Student: The target is an HNH nuclease domain-containing protein from Mesorhizobium: MAGGGLMVKSTLPPRFKFSSAPRFKAIEVKTNTGRHRISPRKRGYDARWDRLAMAFRRANPYCRFCEQEGRDGLADVTDHILPAHEYPDLRYVWSNFQSLCSFHHDNLKQKLEHYARKNGLLDKLAEWSADPDSRPVHLRPIPK

The starting design is an antibody Fv: VH: QVQLVQSGGGVVQPGRSLKLSCLASGYDITDYSMNWVKQRPGRGLEWIGRIWPRVGLTHYNQDFKDRFTISRDKSKNTLYLQMNSLRPEDTAVYYCARTKRNALADWGQGTLVTVSS VL: DIQMTQSPSTLSASVGDRVTITCKASENIIDYLSWYQQKPGKAPKLLIYGATYLQTGVPSRFSGSGSGTDFTLTISSLQPDDFATYYCGQDFKLPYTFGQGTKVEVK

Co-folded model of the target and the binder:
Amino acid sequence: MAGGGLMVKSTLPPRFKFSSAPRFKAIEVKTNTGRHRISPRKRGYDARWDRLAMAFRRANPYCRFCEQEGRDGLADVTDHILPAHEYPDLRYVWSNFQSLCSFHHDNLKQKLEHYARKNGLLDKLAEWSADPDSRPVHLRPIPK
Amino acid sequence: QVQLVQSGGGVVQPGRSLKLSCLASGYDITDYSMNWVKQRPGRGLEWIGRIWPRVGLTHYNQDFKDRFTISRDKSKNTLYLQMNSLRPEDTAVYYCARTKRNALADWGQGTLVTVSS
Amino acid sequence: DIQMTQSPSTLSASVGDRVTITCKASENIIDYLSWYQQKPGKAPKLLIYGATYLQTGVPSRFSGSGSGTDFTLTISSLQPDDFATYYCGQDFKLPYTFGQGTKVEVK
């Protein structure tokens, strides 16, 4: 049984995977909380993501948004350009990653995602990451 | 500086297929969404679809989704439109365009496709 | 789909005239509205993005205004190069849609 959710994308750095981290379905255990069919993956741990994210930051050590602002900020976080919750097929796709510092990740990127979800504009997040002048007006750099 | 050069048009019979090309220069195609737009002779503009070339994610106008496919080749900096099962109403000029600032900021010169029996 | 309605369909004007073209969206598109100019045999050219911002290289006699559903393109003093067809387009939600166009022609 394969490792794991071993998803070898041709565009990703080879890494992959495992087998023997076997992919299995948790045996169902009935509880008073209504929890059943729990899998190991639902506990919030994602070893594949952790490895890809670290590898990405080693290859891309500077914050993309700091660079766009003319600064050399170090990356703290590997961010999904298009969020993995809404774009699960892009969760492990290297081309959907960017390096951000904690400030930009927790402030600007979250604000862009919130605005996009509120207005049904998630499809624009790729442009907004690549081109600051495409962002909603209140989230753009000072006037050009 | 930014330039979109189109090719691949021509006269074809109904039911046939045709693949249009759009070669980008002056920027990396993976940085911006790319679009195809149709304009029938003497008519307005109709959006066909868009691709985010970095990952290949596409979106289509439902009127074209079943017969038209947008793709790209990142190594050639080139966008494609595959048109299948062509009909006389597909006779039009087809434009590629780059999204910037949410708008269609840079346009190719257009490619004429004529579908006639 | 968001419908874009331009008026007028055709406009006759003389060099020096102030020209106003309107565009109405069938639902609120905030400021996700662009204006394009097209001359016969040529590709459209972006004039205005985000309802009000002038694209690089476009003469300052062009301006855009409006938000929500009602938008206006203004040419403050029409020049010979401005006789063309003008389109508004919404880039708010898929599918992107355009107005039917306004032909500005010599009076």
């Amino acid at each position: 049984m394969a490792g794991g959710g071993l998803m070898v994308k041709s565009t990703l750095p080879p890494r992959f995977k495992f087998s023997s981290a076997p992919r299995f379905k948790a045996i169902e255990v009935k509880t008073n909380t209504g929890r059943h069919r729990i899998s190991p993956r639902k506990r919030g741990y994602d070893a594949r993501w952790d490895r890809l994210a670290m590898a990405f930051r080693r290859a891309n050590p500077y914050c993309r948004f700091c660079e766009q602002e003319g600064r050399d900020g170090l990356a703290d976080v590997t961010d999904h350009i298009l969020p993995a919750h809404e774009y699960p097929d892009l969760r492990y796709v290297w081309s959907n990653f960017q390096s951000l510092c904690s400030f930009h990740h927790d402030n600007l990127k979250q604000k862009l995602e919130h605005y996009a979800r509120k207005n049904g504009l998630l499809d624009k997040l790729a442009e907004w990451s690549a081109d600051p002048d495409s962002r909603p007006v209140h989230l753009r750099p000072i006037p050009k | 500086q930014v330039q979109l050069v189109q090719s691949g048009g021509g006269v074809v019979q109904p039911g046939r297929s045709l693949k249009l090309s759009c070669l980008a220069s002056g920027y990396d195609i993976t940085d911006y969404s790319m679009n195809w737009v149709k304009q029938r002779p003497g008519r307005g503009l109709e959006w066909i679809g868009r691709i985010w070339p970095r990952v290949g994610l596409t979106h289509y106008n439902q009127d074209f989704k079943d017969r038209f496919t947008i793709s790209r080749d990142k190594s050639k900096n080139t966008l494609y439109l595959q048109m299948n099962s062509l009909r006389p109403e597909d006779t039009a000029v087809y434009y590629c365009a780059r999204t910037k600032r949410n708008a269609l900021a840079d346009w190719g010169q257009g490619t004429l496709v004529t579908v006639s029996s | 789909d968001i419908q874009m309605t331009q008026s007028p369909s055709t406009l006759s004007a003389s060099v020096g005239d102030r020209v106003t073209i309107t565009c109405k969206a069938s639902e609120n598109i905030i400021d996700y509205l662009s204006w394009y100019q097209q001359k016969p045999g040529k590709a459209p050219k972006l004039l205005i993005y985000g309802a009000t911002y002038l694209q690089t290289g476009v003469p300052s006699r062009f301006s855009g205004s409006g938000s929500g559903t009602d938008f206006t393109l203004t040419i403050s003093s029409l020049q010979p190069d401005d006789f063309a067809t003008y389109y508004c387009g919404q880039d708010f939600k898929l599918p992107y849609t355009f107005g039917q166009g306004t032909k500005v022609e010599v009076k």

How does it sit on the target?

Tutor: All structures and binding effects here are computational predictions, with no experimental measurements behind them. Numbering runs sequentially along each chain.

In CDR-H2, heavy-chain Trp52 and Val55 cover a patch that includes target Ile81, Leu82 and Leu90, while heavy-chain Arg50 pairs with target Asp123. CDR-H3 lies along helical target residues from Glu127 to Ser134. The light chain gathers around target Leu121 and Lys124. This design is our reference until a mutant improves on it.

Student: What happens with heavy-chain Arg101Lys plus light-chain Tyr53Phe and Tyr96Trp?

Tutor: The arginine forms a salt bridge with target Asp133, and its backbone hydrogen-bonds to Asp131 and Ser134. Light-chain Tyr53 grazes target Val137 and Arg140, and light-chain Tyr96 hydrogen-bonds to target Lys124. The mutant is far less likely to bind, by the model. No reliable placement emerges, so the contacts cannot show which substitution is responsible.

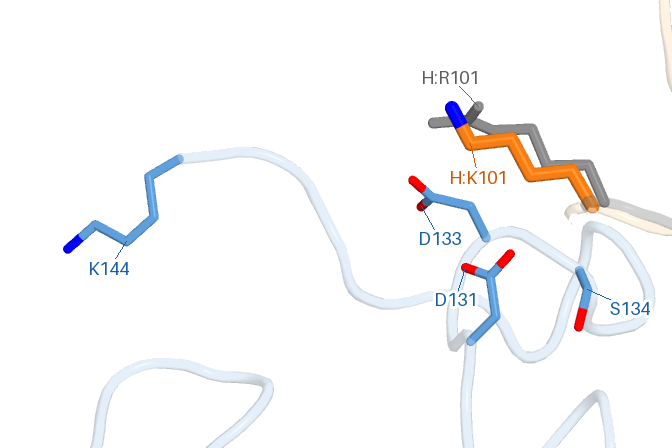
Heavy-chain Arg101Lys, with the old side chain gray, the new one orange, and target Asp131, Asp133, Ser134 and Lys144 blue. Throughout, dashed lines are the polar contacts of just the one model drawn; some don't hold up in repeat predictions, and the text doesn't count them.

Student: And heavy-chain Leu57Trp with Lys100Arg?

Tutor: The leucine rests against target Tyr87, the lysine against target Asp131. This is a predicted loss. The arginine makes a salt bridge with Asp131 and the new tryptophan reaches target Leu82, but heavy-chain Trp52 loses its packing against target Ile81 and Leu82. The added ring may compete with its neighbor for the same hydrophobic surface.

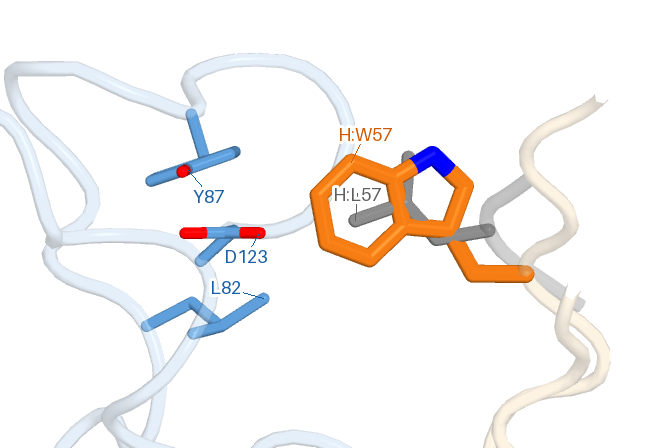
Heavy-chain Leu57Trp with target Leu82, Tyr87 and Asp123.

Student: What about heavy-chain Thr99Tyr and light-chain Tyr49Asp?

Tutor: The threonine lies against target Glu127, while the framework tyrosine has no lasting target contact. A large predicted loss follows, and the binder's position becomes uncertain. A ring may be too bulky for the threonine's place, though the new framework charge could also be responsible.

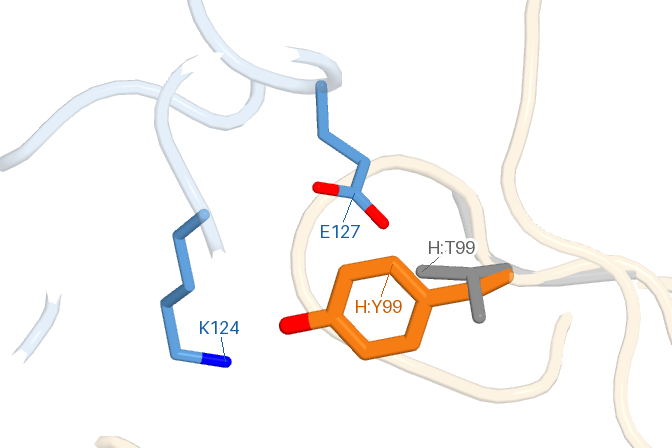
Heavy-chain Thr99Tyr, laid onto the reference pose, with target Lys124 and Glu127.

Student: How do heavy-chain Trp52Tyr and Arg101Asn fare?

Tutor: The tryptophan covers target Ile81, Leu82 and Ala126, and the arginine pairs with target Asp133. By the model, binding becomes much less likely, with no dependable structure to inspect. Tyrosine offers less hydrophobic surface and asparagine has no positive charge, so either change could matter.

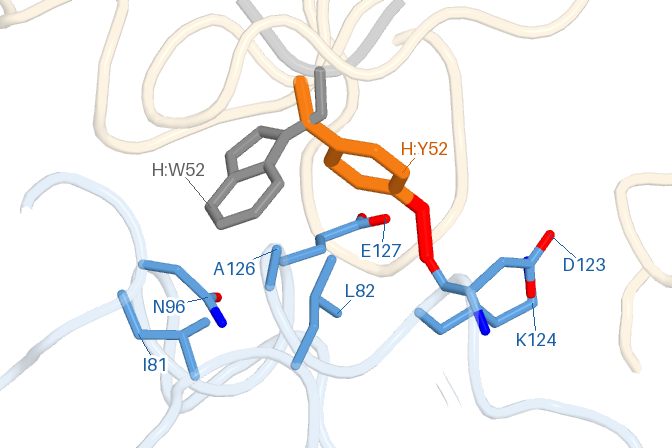
Heavy-chain Trp52Tyr among target residues including Ile81, Leu82 and Ala126.

Student: What of light-chain Ile30Ser with Tyr96Phe?

Tutor: The isoleucine brushes target Tyr115 and Asn119, and the tyrosine hydrogen-bonds to target Lys124. Predicted binding is about unchanged, so the reference stays. The pose shifts, leaving the serine just touching target Val137 and the phenylalanine without a steady partner. Heavy-chain Arg50 loses its salt bridge to target Asp123, while light-chain Asp31 gains one to target Arg140. Such exchanges may roughly cancel.

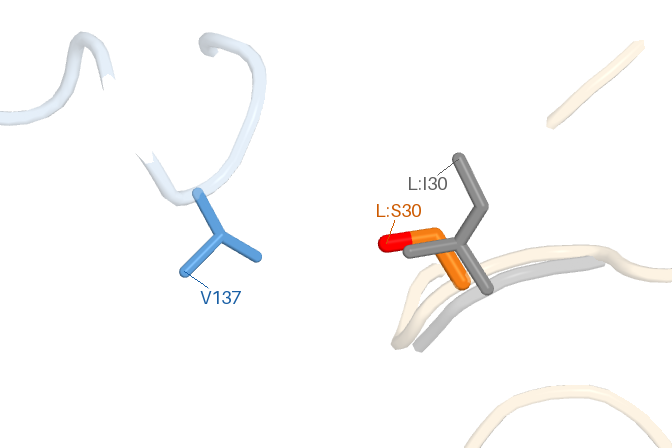
Light-chain Ile30Ser near target Val137, with the old binder laid onto the new pose.

Student: And heavy-chain Asp31Met with Thr99His?

Tutor: The aspartate only skims target Ala130, and the threonine meets target Glu127. The predicted loss is large, and the complex cannot be placed reliably. Both mutants with a ring at heavy-chain 99 fare badly, which suggests limited room, although neither isolates that substitution.

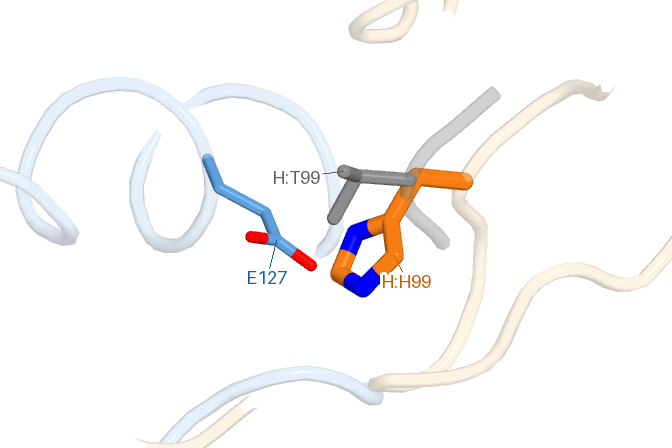
Heavy-chain Thr99His beside target Glu127.

Student: What does heavy-chain Asp31Glu do alone?

Tutor: It lengthens that same aspartate near target Ala130 while keeping the charge. This mutant is more likely to bind, by the model, and becomes the reference. The glutamate still hardly reaches Ala130, but the pose shifts and heavy-chain Arg54 gains a hydrogen bond to the backbone of target Phe97. The benefit seems indirect, since the glutamate's own contacts do not explain it.

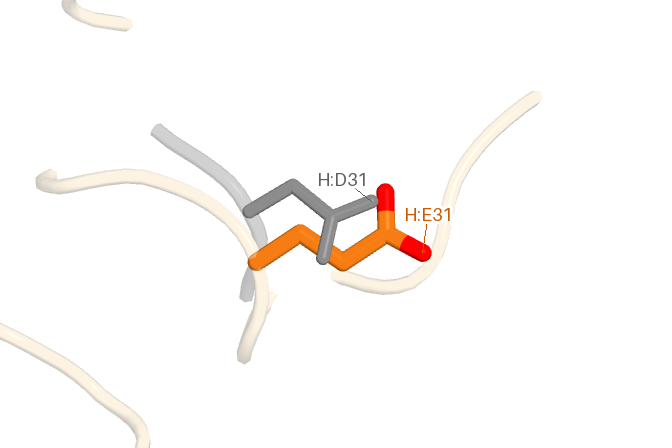
Heavy-chain Asp31Glu, with no target residue close enough to be drawn.

Student: How about heavy-chain Val55His and light-chain Tyr32Lys?

Tutor: The valine nestles among target Leu90, Ser95 and Asn96, and the tyrosine lies against target Leu121 and Lys124. Together the substitutions bring a large predicted loss, with no trustworthy pose. Histidine may crowd the valine's site, and the new lysine would replace ring packing with a positive charge near target Lys124.

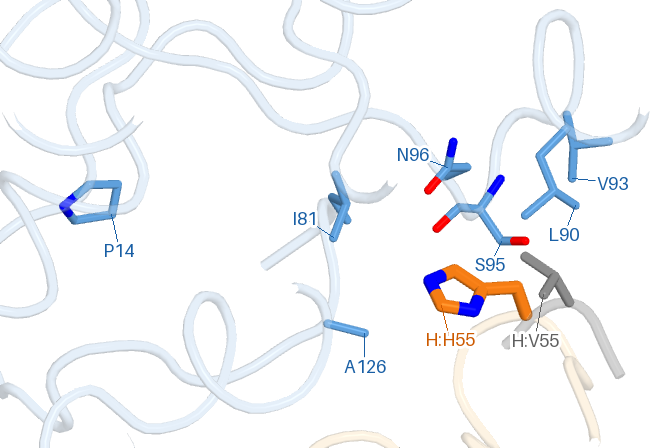
Heavy-chain Val55His among target residues including Leu90, Val93, Ser95 and Asn96.

Student: What comes of heavy-chain Ser33Asn with light-chain Tyr53Phe?

Tutor: The serine hydrogen-bonds to target Glu127, and the tyrosine grazes target Val137 and Arg140. The result is a predicted gain, and both substitutions join heavy-chain Glu31 in the reference. The asparagine keeps the bond to Glu127, while the phenylalanine now settles against Val137. Dropping the hydroxyl plausibly suits that nonpolar neighbor, but neither substitution can take the credit alone.

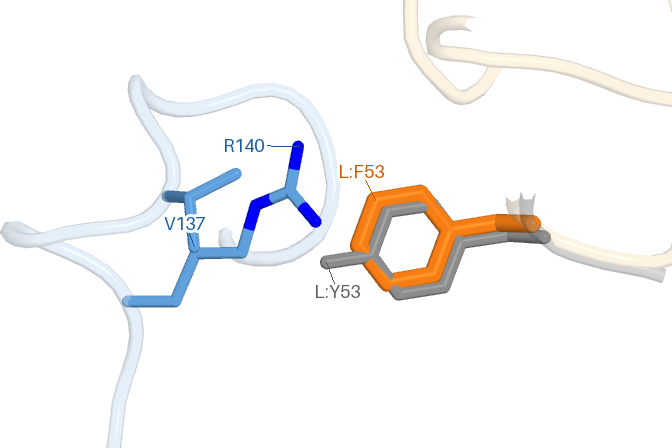
Light-chain Tyr53Phe with target Val137 and Arg140.

Student: And heavy-chain Tyr32Asn with Asn102Ala?

Tutor: In this reference the tyrosine only brushes target Asp131, while heavy-chain Asn102 hydrogen-bonds to target Trp128 and the backbone of Ser134. The model makes this mutant less likely to bind. The new asparagine finds no steady partner, and the alanine touches Ser134 without those hydrogen bonds. Heavy-chain Asn33 also loses its bond to target Glu127. A thinner polar network is a likely cause.

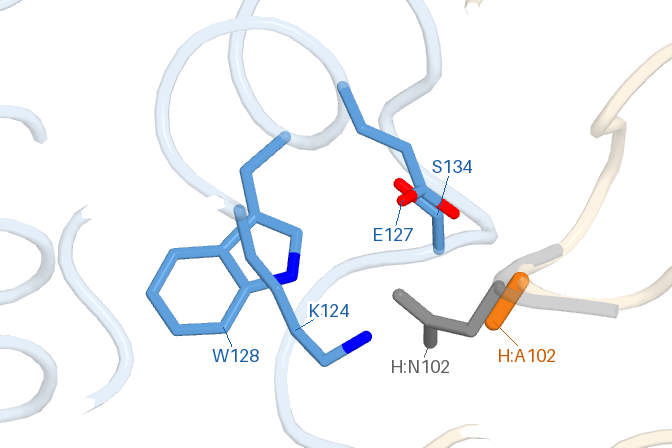
Heavy-chain Asn102Ala with target Lys124, Glu127, Trp128 and Ser134.

Student: What about heavy-chain Arg101Lys with light-chain Ile30Val and Phe92Tyr?

Tutor: The arginine pairs with target Asp133, the isoleucine skims target Tyr115 and Asn119, and the phenylalanine rests on target Leu121. It comes out as a predicted loss. The tyrosine keeps the Leu121 contact and the valine has no steady one. The lysine still touches Asp133 but makes no salt bridge, which may outweigh a new bridge between heavy-chain Glu31 and target Arg64. Keeping a charge does not guarantee keeping its geometry.

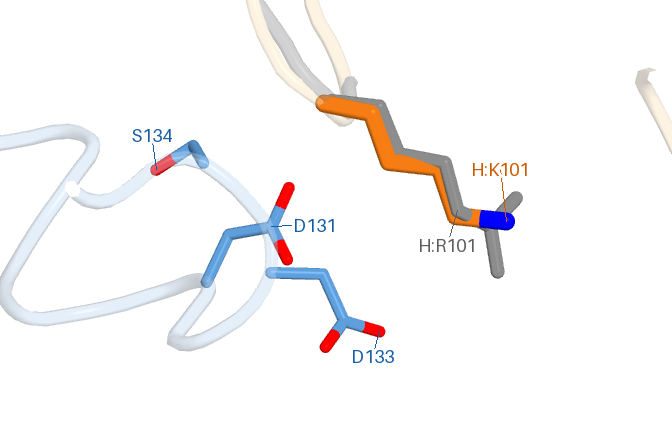
Heavy-chain Arg101Lys with target Asp131, Asp133 and Ser134, the old binder laid onto the new pose.

Student: How do heavy-chain Val55Leu and light-chain Tyr32Asn fare?

Tutor: The valine sits against target Leu90, Ser95 and Asn96, the tyrosine against target Leu121 and Lys124. Binding is far less likely, by the model, and no convincing arrangement appears. Leucine may fit the valine's site poorly, or the light chain may need its ring; the pair cannot separate these explanations.

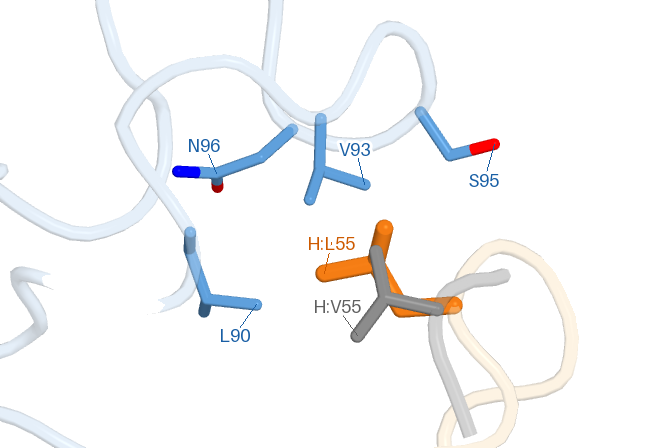
Heavy-chain Val55Leu with target Leu90, Val93, Ser95 and Asn96.

Student: And heavy-chain Thr30Asp and Thr99Asn with light-chain Tyr32Phe?

Tutor: Heavy-chain Thr30 has no lasting contact, heavy-chain Thr99 meets target Glu127, and the tyrosine covers target Leu121 and Lys124. This gives a predicted gain, and all three enter the reference.

The phenylalanine keeps the tyrosine's partners and adds target Trp128. The aspartate has no steady partner, and the asparagine only grazes Glu127. Heavy-chain Lys100 gains a salt bridge to target Asp131, and the backbone of heavy-chain Asn102 bonds to Glu127 as heavy-chain Asn33 lets go of it. A less polar ring may fit this patch better, though the substitutions are not tested separately.

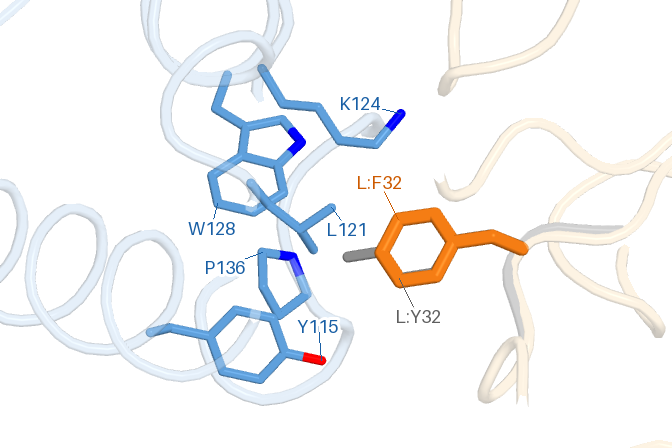
Light-chain Tyr32Phe with target Tyr115, Leu121, Lys124, Trp128 and Pro136.

Student: What does light-chain Phe32Val do alone?

Tutor: It removes the ring lying against target Leu121, Lys124 and Trp128. The mutant is less likely to bind, by the model. Valine makes no steady contact and the pose shifts. Despite some new contacts elsewhere, heavy-chain Lys100 loses its bridge to target Asp131, and heavy-chain Asn102 its bond to Trp128. Hydrophobic character alone seems insufficient here without the ring's reach.

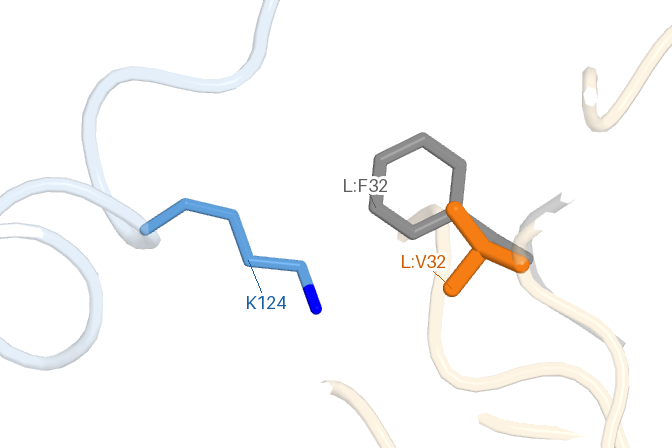
Light-chain Phe32Val near target Lys124, with the old binder laid onto the new pose.

Student: What of heavy-chain Glu31Asp and Arg101Lys with light-chain Asp91Asn?

Tutor: The glutamate skims target Ala130, the arginine pairs with target Asp133, and the light-chain aspartate bonds through its backbone to target Lys124. Here the predicted loss is large. In a shifted pose, heavy-chain Asp31 packs against Ala130 and bridges to target Arg64, and light-chain Asn91 keeps the backbone bond, but the lysine loses Asp133 altogether. That loss probably contributes, as might removing a negative charge near Lys124.

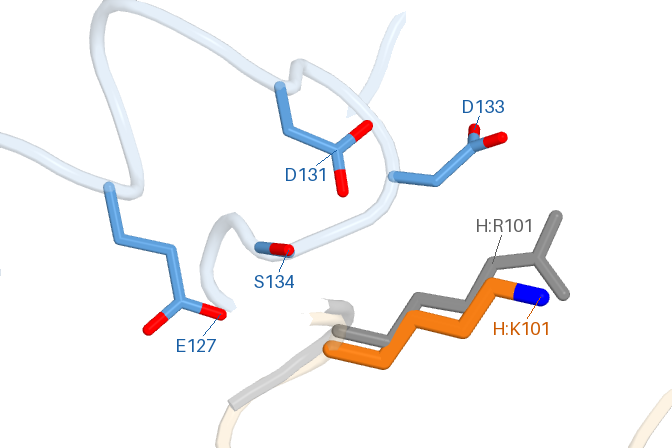
Heavy-chain Arg101Lys with target Glu127, Asp131, Asp133 and Ser134.

Student: And heavy-chain Asn33Arg?

Tutor: The asparagine now lightly touches target Asp123 and Glu127. By the model, this mutant is much less likely to bind. Yet the arginine forms a salt bridge with Asp123 and a hydrogen bond to its backbone, so the contacts do not explain the result. Fitting a long, charged side chain here may cost more than those bonds return.

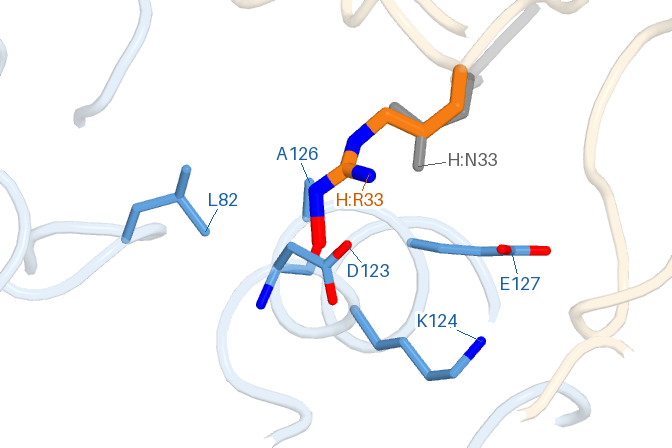
Heavy-chain Asn33Arg with target Leu82, Asp123, Lys124, Ala126 and Glu127.

Student: How about heavy-chain Arg54Lys with light-chain Phe32Asn?

Tutor: The arginine packs against and hydrogen-bonds to target Ser95, close to the like charge of target Arg64. The phenylalanine covers target Leu121, Lys124 and Trp128. The outcome is a large predicted loss, without a reliable pose. Losing the ring is a plausible cause, given the valine result, but the lysine may add to it.

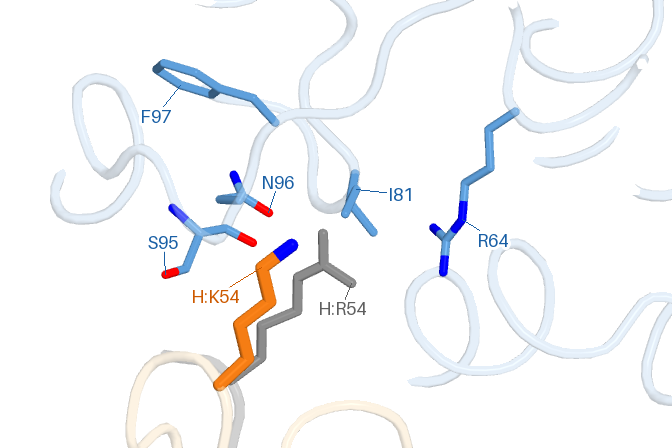
Heavy-chain Arg54Lys, laid onto the reference pose, with target Arg64, Ile81, Ser95, Asn96 and Phe97.

Student: Which design is best overall?

Tutor: It carries heavy-chain Thr30Asp, Asp31Glu, Ser33Asn and Thr99Asn, with light-chain Tyr32Phe and Tyr53Phe. By the model, it is far more likely to bind than the starting design, and its interface is predicted with confidence.

Its sequence is: VH: QVQLVQSGGGVVQPGRSLKLSCLASGYDIDEYNMNWVKQRPGRGLEWIGRIWPRVGLTHYNQDFKDRFTISRDKSKNTLYLQMNSLRPEDTAVYYCARNKRNALADWGQGTLVTVSS VL: DIQMTQSPSTLSASVGDRVTITCKASENIIDFLSWYQQKPGKAPKLLIYGATFLQTGVPSRFSGSGSGTDFTLTISSLQPDDFATYYCGQDFKLPYTFGQGTKVEVK

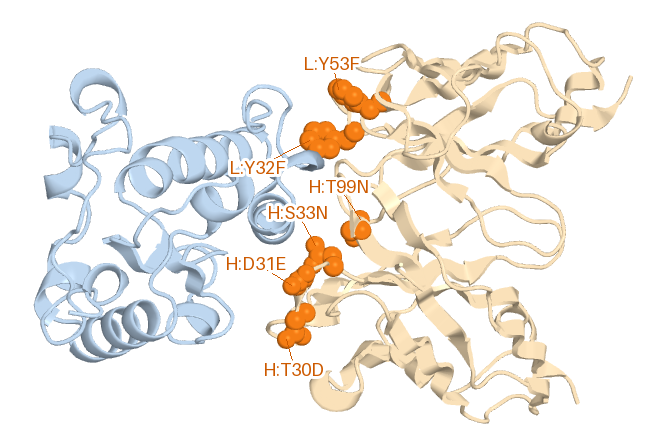
The whole final complex, with the target pale blue, the binder pale orange, and side chains that differ from the start as orange spheres.

Student: So what does this target want from a binder?

Tutor: The predictions favor hydrophobic packing at two main patches, supported by polar contacts. Heavy-chain Trp52 supplies a broad ring for target Ile81, Leu82 and Ala126, with compact heavy-chain Val55 against target Leu90. Light-chain 32 favors an aromatic ring, with phenylalanine reaching target Leu121, Lys124 and Trp128. Light-chain Phe92 and Phe53 add packing on target Leu121 and Val137, respectively.

Toward target Asp123, Asp131 and Asp133, the favored design presents heavy-chain Arg50, Lys100 and Arg101. Heavy-chain Asn102 offers an amide to target Trp128 and Ser134, and heavy-chain Arg54 bonds to target Ser95. Glutamate is favored over aspartate at heavy-chain 31, apparently indirectly.

The predictions most directly disfavor arginine at heavy-chain 33 and loss of the ring at light-chain 32. Less certainly, because the substitutions come in combinations, they disfavor rings at heavy-chain 99, larger residues at heavy-chain 55 and 57, and replacing heavy-chain Trp52, Asn102 or Arg101, the last even with lysine.